# Fitting a helical minibinder to a sortilin N-terminal domain-containing protein

A surface that mixes hydrophobic strand residues with polar and charged loops poses an awkward chemical problem: a binder has to cover the greasy parts without cutting polar groups off from water and leaving them unpaired. The target here, a sortilin N-terminal domain-containing protein from a mine drainage metagenome, offers such a surface.

The target sequence, possibly one domain of the full protein, is: MGFRHAGQIASIIVDPDDSQRVFICALGNVWKPGGQRGLYRTTNGGRSWTRVLSGNPETGCGSVAFEPGNPDVMLAATWQVRRYPWKLVDGGPGSGIWRSTDGGTTWSELHRDLPPKPYGRIALAFAPSRPHRVYALIEARKGLLWRSNDQGSHWQMMSDNHNLDVRPFYFTQLAVSPNNADKVFFLSMELMESTDGGRTAFYADPMIHVDHHAIWMDPANPDRILQGNDGGIALSLNGGKN

The starting 72-residue minibinder is: SSSERLKFVIKFIRLLQELDEDDSPELFQEIKRFIVDNREYVPFFLEVGETVFGDTGNPLIRKLIEILKEMQ

Predicted starting complex, target first:
Amino acid sequence: MGFRHAGQIASIIVDPDDSQRVFICALGNVWKPGGQRGLYRTTNGGRSWTRVLSGNPETGCGSVAFEPGNPDVMLAATWQVRRYPWKLVDGGPGSGIWRSTDGGTTWSELHRDLPPKPYGRIALAFAPSRPHRVYALIEARKGLLWRSNDQGSHWQMMSDNHNLDVRPFYFTQLAVSPNNADKVFFLSMELMESTDGGRTAFYADPMIHVDHHAIWMDPANPDRILQGNDGGIALSLNGGKN
Amino acid sequence: SSSERLKFVIKFIRLLQELDEDDSPELFQEIKRFIVDNREYVPFFLEVGETVFGDTGNPLIRKLIEILKEMQ
Repeated sequence: MGFRHAGQIASIIVDPDDSQRVFICALGNVWKPGGQRGLYRTTNGGRSWTRVLSGNPETGCGSVAFEPGNPDVMLAATWQVRRYPWKLVDGGPGSGIWRSTDGGTTWSELHRDLPPKPYGRIALAFAPSRPHRVYALIEARKGLLWRSNDQGSHWQMMSDNHNLDVRPFYFTQLAVSPNNADKVFFLSMELMESTDGGRTAFYADPMIHVDHHAIWMDPANPDRILQGNDGGIALSLNGGKN
Repeated sequence: SSSERLKFVIKFIRLLQELDEDDSPELFQEIKRFIVDNREYVPFFLEVGETVFGDTGNPLIRKLIEILKEMQ
């Protein structure tokens, strides 16, 4: 009953401009080191795969996203996490935010204006209507929601644990309205919304068109995931694609 | 086509992930049937299986990889 299943794929994303280029964001089996942990890429439609971002044996890929309209620019988040029968070790030096500007071939870890490590879980989302804007929900000792307007080069703290009345451990996704770069959604046990770029948030209005079965990425239906559901919650909440 | 190939490869990845989460004998047999029914994609199933799942501790996944090797 208390057994956890093995490996976890956090997401699979397809380059919207080149269906031959696909990434598998693998968190792996948190009950043991090693295994399928990291970001894997194909550039030839699945004929071959390479692990293009990895870390220590307890670190996997937790989040990955293309810059809207420019899929050579990508952000990815690594998550160091290990479960033992007697504890969960959530976070460590392997957790970080990474940027590629060459379609995932090389990656640089981002540090500027971000909180000091260690980090736990990190969720990332670009703003479709302002493509250089990206939000990071970072489990860290300082702050909670961070925003960059320059593809992750500089970050601003938009809120912390005291200001955003949320439970960050349970956050699984972050999404941005496709037509309003200040409208941000936080998915956990309940849906929350910010309309001011993450400075304040409130429980979402039930009149918003929310398709809860389309919000989470269904691991048993790869067609939903293949349709660009890197923020499937945001797509449904914003009248988005698929 | 390469679009269809990728579709089957990603479905194979999802099935392996599901088996890795739940060691179901029924799912194992379902994956074997999927492999056999899609024999033309076996080289690609093997490539992604070894690259992404090659270090798995799950013996059912290892057995599926061995089956793929034998079918080449």

All structures and outcomes here come from computational assessment of the interface, with nothing measured by experiment. Each mutant is made from, and compared with, the best design so far, called the incumbent. The first incumbent is the starting design, which the calculation cannot place reliably on the target.

## 1. Ile13Tyr

Ile13Tyr, in the binder's first helix, ranks lower than the starting design. A branched aliphatic side chain becomes a larger aromatic one with a hydroxyl. Neither version has a trustworthy pose, so no contact can explain the difference.

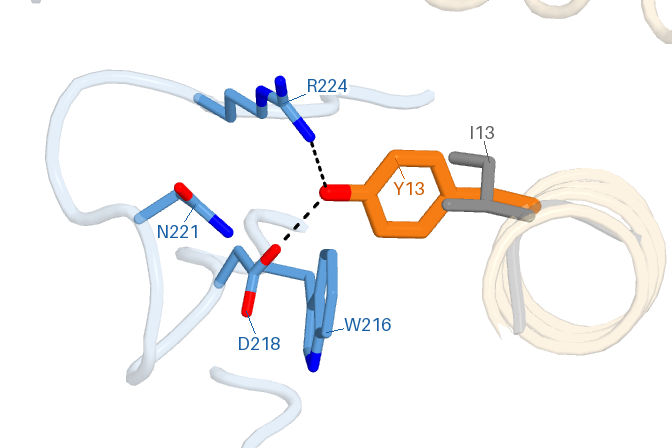
Ile13Tyr near target Trp216, Asp218 and Arg224, with the old binder laid onto the new pose; close-ups show the old side chain in gray, the new in orange and target residues in blue. The close-ups each come from a single predicted structure, whose polar contacts are dashed; the discussion ignores those that don't recur across predictions.

## 2. Ile10Asn

The calculation disfavors Ile10Asn, one turn earlier in that helix. Docking remains uncertain. Asparagine is polar and a poor helix former, so the cost could lie in the binder's own fold.

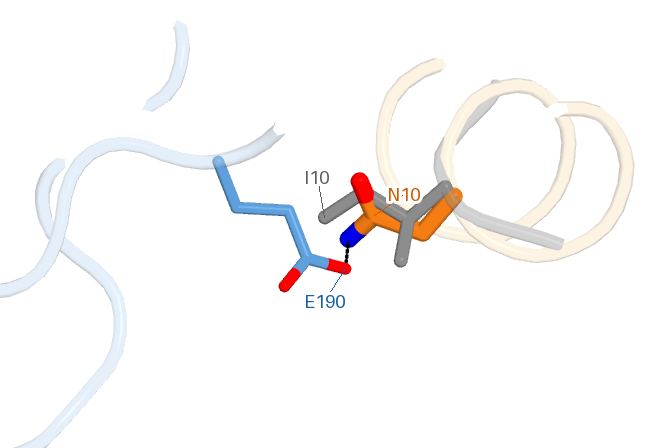
Ile10Asn beside target Glu190, with the old binder laid onto the new pose.

## 3. Leu6Lys

Leu6Lys comes out behind in the prediction. It puts a positive charge at a hydrophobic position early in helix 1, and the binder still finds no definite site.

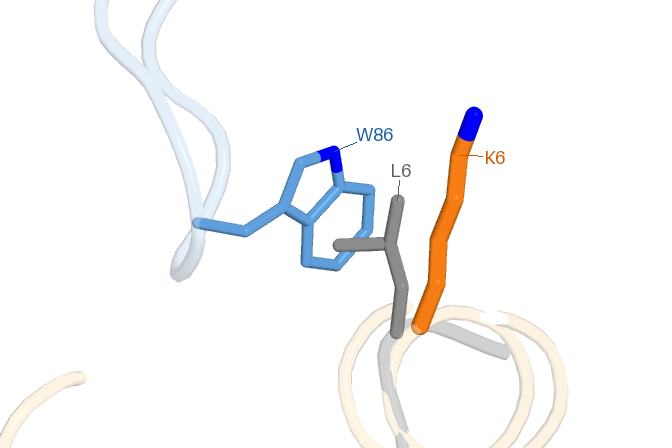
Leu6Lys beside target Trp86, with the old binder superposed on the new pose.

## 4. Arg5Met

Next door, Arg5Met ranks lower. Methionine keeps a long, flexible chain while dropping the charge, but without a reliable placement the cause stays open.

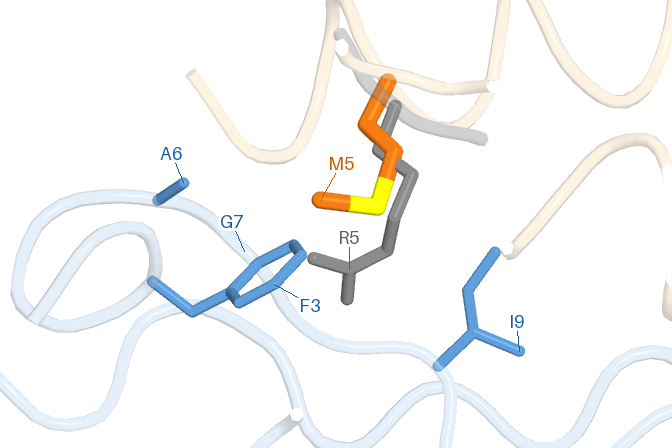
Arg5Met near target Phe3, Ala6 and Ile9, with the old binder laid onto the new pose.

## 5. Leu6Glu

Leu6Glu is disfavored by the calculation, and the pose stays unresolved. Charges of both signs now fare worse than leucine, which suggests that this position needs hydrophobic character.

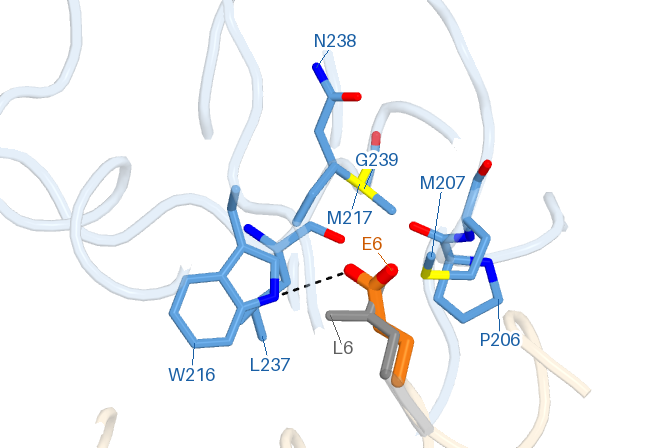
Leu6Glu near target Met207, Trp216 and Leu237, with the old binder superposed on the new pose.

## 6. Val52Ala

In helix 3, Val52Ala comes out behind in the prediction. Alanine suits a helix better but offers less nonpolar surface. That loss may matter, although neither design docks convincingly enough to show it. The starting design remains the incumbent.

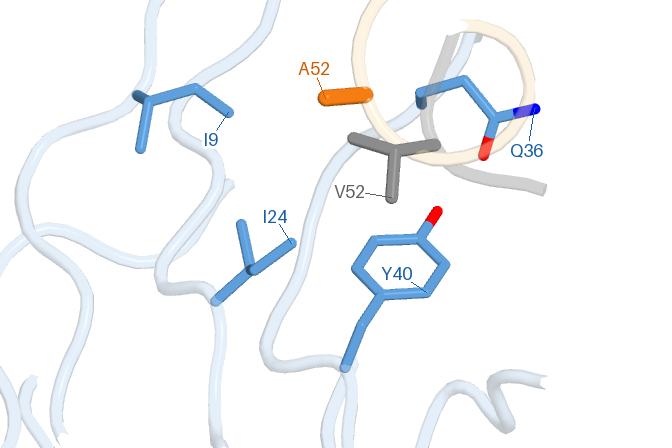
Val52Ala with target Ile9, Ile24, Gln36 and Tyr40.

## 7. Asp20Glu

Asp20Glu, in helix 1, ranks far higher and becomes the incumbent. The binder now has a credible pose, in which Glu20 rests against Gln8 in a target loop.

The charge is unchanged, but glutamate is one methylene longer and more comfortable in a helix than aspartate. Extra reach and a steadier helix are both plausible contributors, since the Gln8 contact alone hardly accounts for so large a gain.

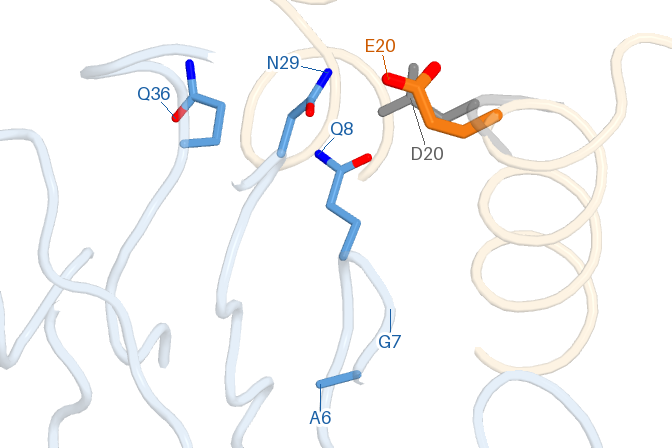
Asp20Glu with target Gln8, Asn29 and Gln36.

## 8. Gln17Phe

The calculation favors Gln17Phe, which is carried forward alongside Glu20. The old glutamine in helix 1 lies against target Ile9 and hydrogen-bonds to its backbone. Phenylalanine gives up that bond but contacts target Gln8, Ile9, Ala26 and Gln36, while its own backbone hydrogen-bonds to Gln8. The ring probably buries the nonpolar surface around Ile9 and Ala26 better than an amide can.

The pose also shifts. Binder Arg5 meets target Arg47, binder Val9 reaches target Trp49, and Glu20 forms a salt bridge with target Lys32. Meanwhile, binder Ile13 leaves target Ile12 and Ile24, and binder Phe44 leaves target Gly46. The gain may therefore reflect the whole rearrangement.

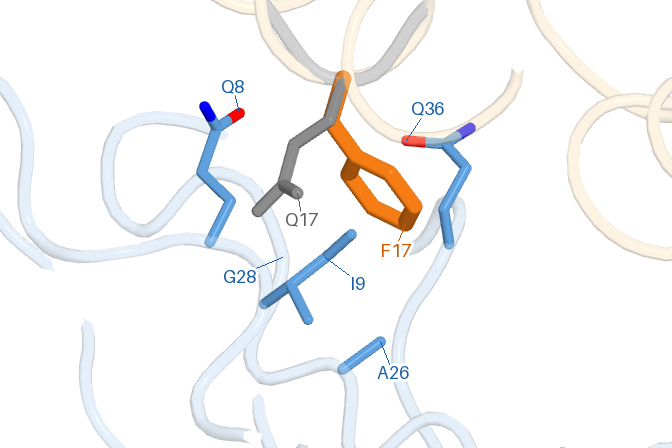
Gln17Phe among target Gln8, Ile9, Ala26 and Gln36, with the old binder laid onto the new pose.

## 9. Arg14Pro

Arg14Pro falls far behind in the prediction. Arginine only grazes target Ile9 and Ile12, yet the mutant loses its defined placement. The backbone is the likely reason: proline lacks the amide hydrogen that a helix needs, and a kink here could displace binder Phe17 and Glu20.

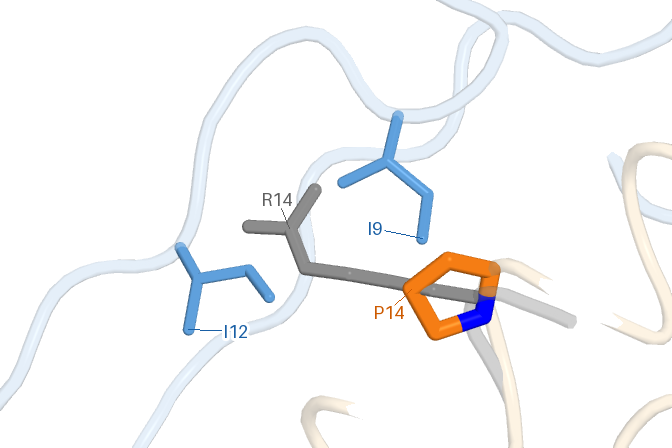
Arg14Pro near target Ile9 and Ile12, with the mutant laid onto the earlier pose.

## 10. Glu20Met

Glu20Met is strongly disfavored by the calculation. Methionine settles against target Gly28, Asn29 and Gln36 but cannot keep the salt bridge to Lys32. Binder Ile13 picks up target Ile24, and Phe17 gains target Ala10 while losing its packing and backbone hydrogen bond with Gln8.

The added packing apparently does not repay these losses. Taken with the aspartate result, this suggests that position 20 needs both negative charge and sufficient reach.

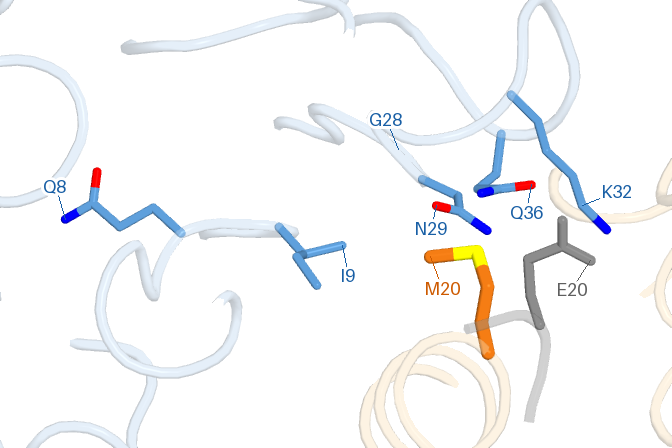
Glu20Met with target Gly28, Asn29, Lys32 and Gln36.

## 11. Glu47Ala

Glu47Ala ranks about level with the incumbent and is not adopted. This helix 3 glutamate leans on target Ser48 and hydrogen-bonds to the backbone of Trp49, whereas alanine only brushes target Gly46, Arg47 and Trp49.

Elsewhere, binder Ile13 and Phe44 regain target Ile24 and Gly46, respectively. Binder Arg5 and Val9 lose their packing with target Arg47 and Trp49, and Phe17 loses its backbone bond to target Gln8. Glutamate's hydrogen bond thus seems dispensable, perhaps because other contacts compensate.

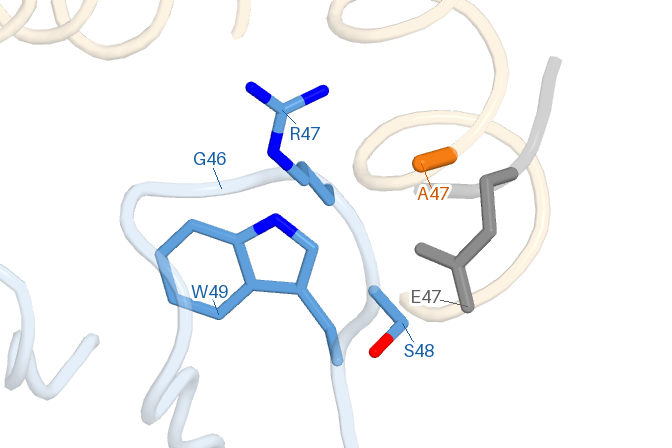
Glu47Ala with target Gly46, Arg47, Ser48 and Trp49.

## 12. Glu47Val

At the same position, Glu47Val ranks far lower. The binder moves, and valine sits against target Val22 and Gly45 instead of Ser48 and Trp49. The same Arg5, Val9 and Phe17 contacts disappear as with alanine.

Since alanine is tolerated, neither those losses nor the missing charge is a sufficient explanation. Valine's beta branch may strain the helix or encourage a poorer docking arrangement.

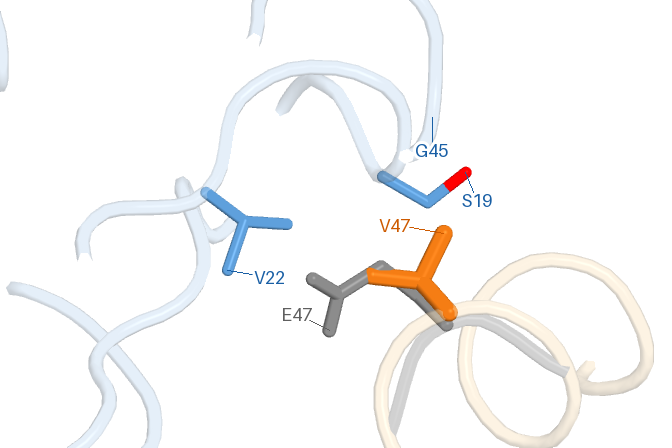
Glu47Val near target Ser19, Val22 and Gly45, with the old binder laid onto the new pose.

## 13. Val48Phe

The prediction puts Val48Phe far behind. Valine nestles against target Trp49, while the phenylalanine mutant cannot be placed with confidence. There is probably too little room for a ring between helix 3 and the indole.

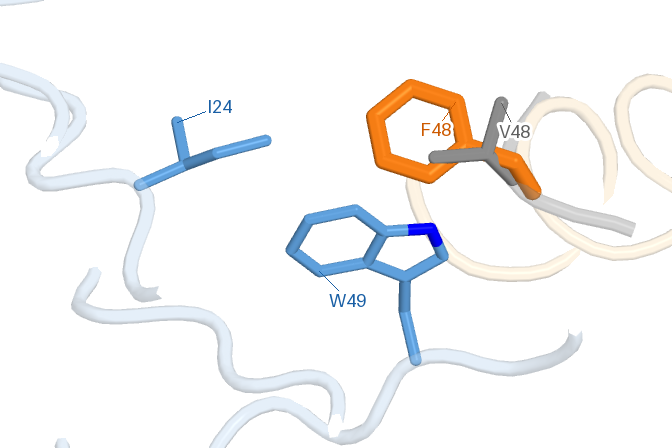
Val48Phe near target Ile24 and Trp49, with the mutant superposed on the earlier pose.

## 14. Phe53Met

Phe53Met ranks much lower than the incumbent. The helix 3 ring lies against target Gln36, and with methionine no dependable pose remains. A flat, rigid side chain may cover the glutamine, or support the binder's own helices, better than a flexible one.

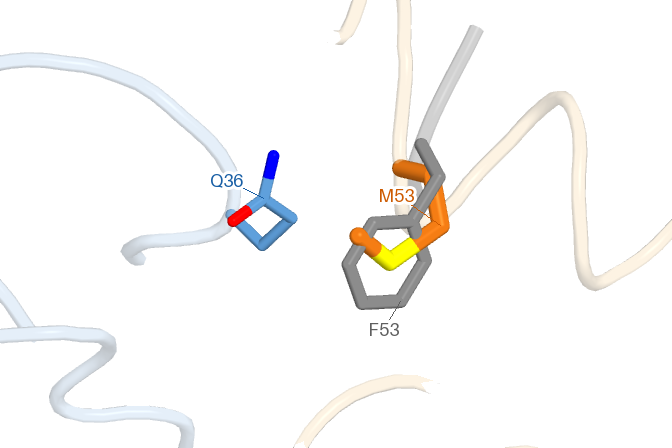
Phe53Met beside target Gln36, with the mutant laid onto the earlier pose.

## 15. Glu21Met

Glu21Met comes out ahead in the prediction and joins Phe17 and Glu20 in the incumbent. Glutamate's hydrogen bond to target Gln8 gives way to methionine packing against Gln8 and Asn29.

An exposed hydrogen bond competes with water, so a neutral chain that covers these loop residues may be worth more. The same substitution is heavily disfavored at neighboring position 20, where glutamate has a positively charged partner.

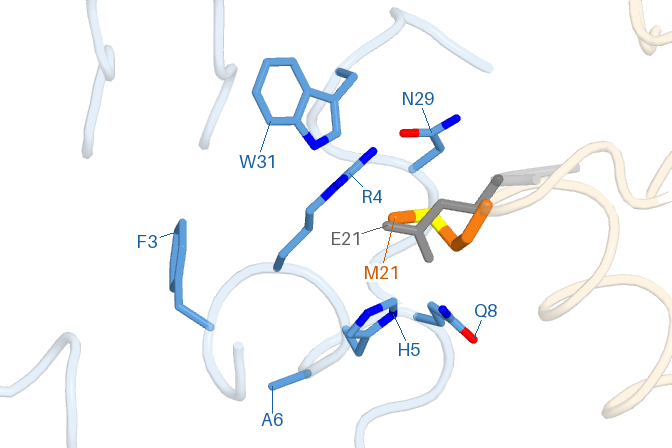
Glu21Met with target residues including Gln8, Asn29 and Trp31.

## 16. Leu6Ile

The calculation disfavors Leu6Ile. Leucine touches target Val22, Gly45 and Trp49, whereas isoleucine keeps Val22 and Gly45 but misses the tryptophan. Hydrophobicity alone seems insufficient here, as branching closer to the backbone changes where the side chain can reach.

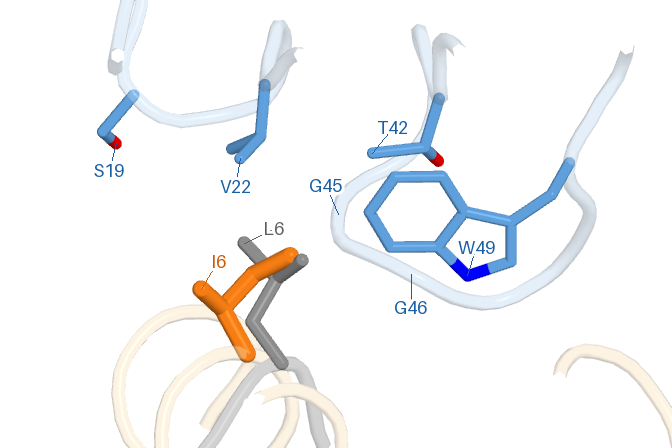
Leu6Ile with target residues including Val22, Gly45 and Trp49.

## 17. Thr51Ile

With Thr51Ile, the design ranks far lower. Threonine in helix 3 fits against target Tyr40 and Trp49, but isoleucine leaves the docking uncertain. Both are beta-branched, so the likely trouble is the extra bulk beside these rings or the loss of the hydroxyl.

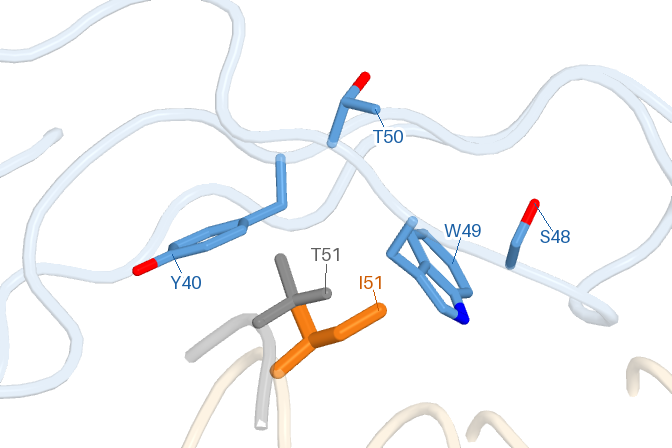
Thr51Ile with target Tyr40, Ser48, Trp49 and Thr50.

## 18. Phe17Asp

Phe17Asp comes out far behind in the prediction. The ring's contacts with target Gln8, Ile9, Ala26 and Gln36 go, along with any reliable pose. Aspartate is short and costly to strip of water, so it presumably suits this partly nonpolar patch poorly, consistent with phenylalanine outranking glutamine.

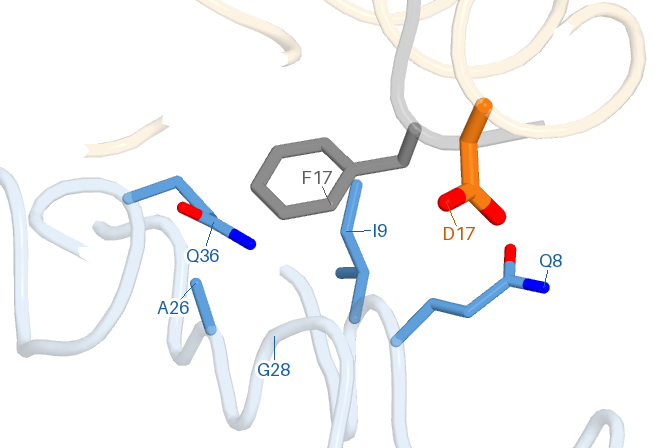
Phe17Asp among target Gln8, Ile9, Ala26 and Gln36, with the mutant laid onto the earlier pose.

## The resulting design and what the target wants

The best design overall carries Gln17Phe, Asp20Glu and Glu21Met. It ranks far above the start and has a confidently predicted interface.

Its sequence is: SSSERLKFVIKFIRLLFELEMDDSPELFQEIKRFIVDNREYVPFFLEVGETVFGDTGNPLIRKLIEILKEMQ

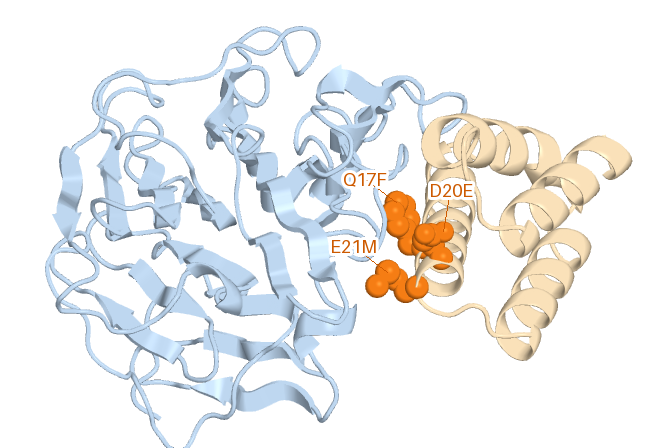
The whole final complex, with the target in pale blue, the binder in pale orange and the side chains changed from the start as orange spheres.

The predictions favor a binder that covers two neighboring patches. At the first, helix 1 supplies an aromatic ring at position 17 over target Ile9 and Ala26, a long acidic side chain at 20 that pairs with target Lys32 and hydrogen-bonds to Asn29, and a flexible nonpolar one at 21 against target Gln8 and Asn29.

The second patch centers on target Trp49, surrounded by binder Leu6, Val9, Val48 and Thr51. Here the predictions favor a close fit, with leucine's reach at 6 and compact side chains at 48 and 51. Nearby, binder Val52 and Phe53 cover target Gln36, with the ring preferred to methionine at 53. Position 47 accepts glutamate or alanine.

The calculations argue against charge at binder positions 6 and 17, proline within helix 1, a shortened or neutral side chain at 20, valine at 47, and added bulk at 48 or 51. Extra hydrophobic surface seems to help predicted binding only where there is room for it and no salt bridge is sacrificed.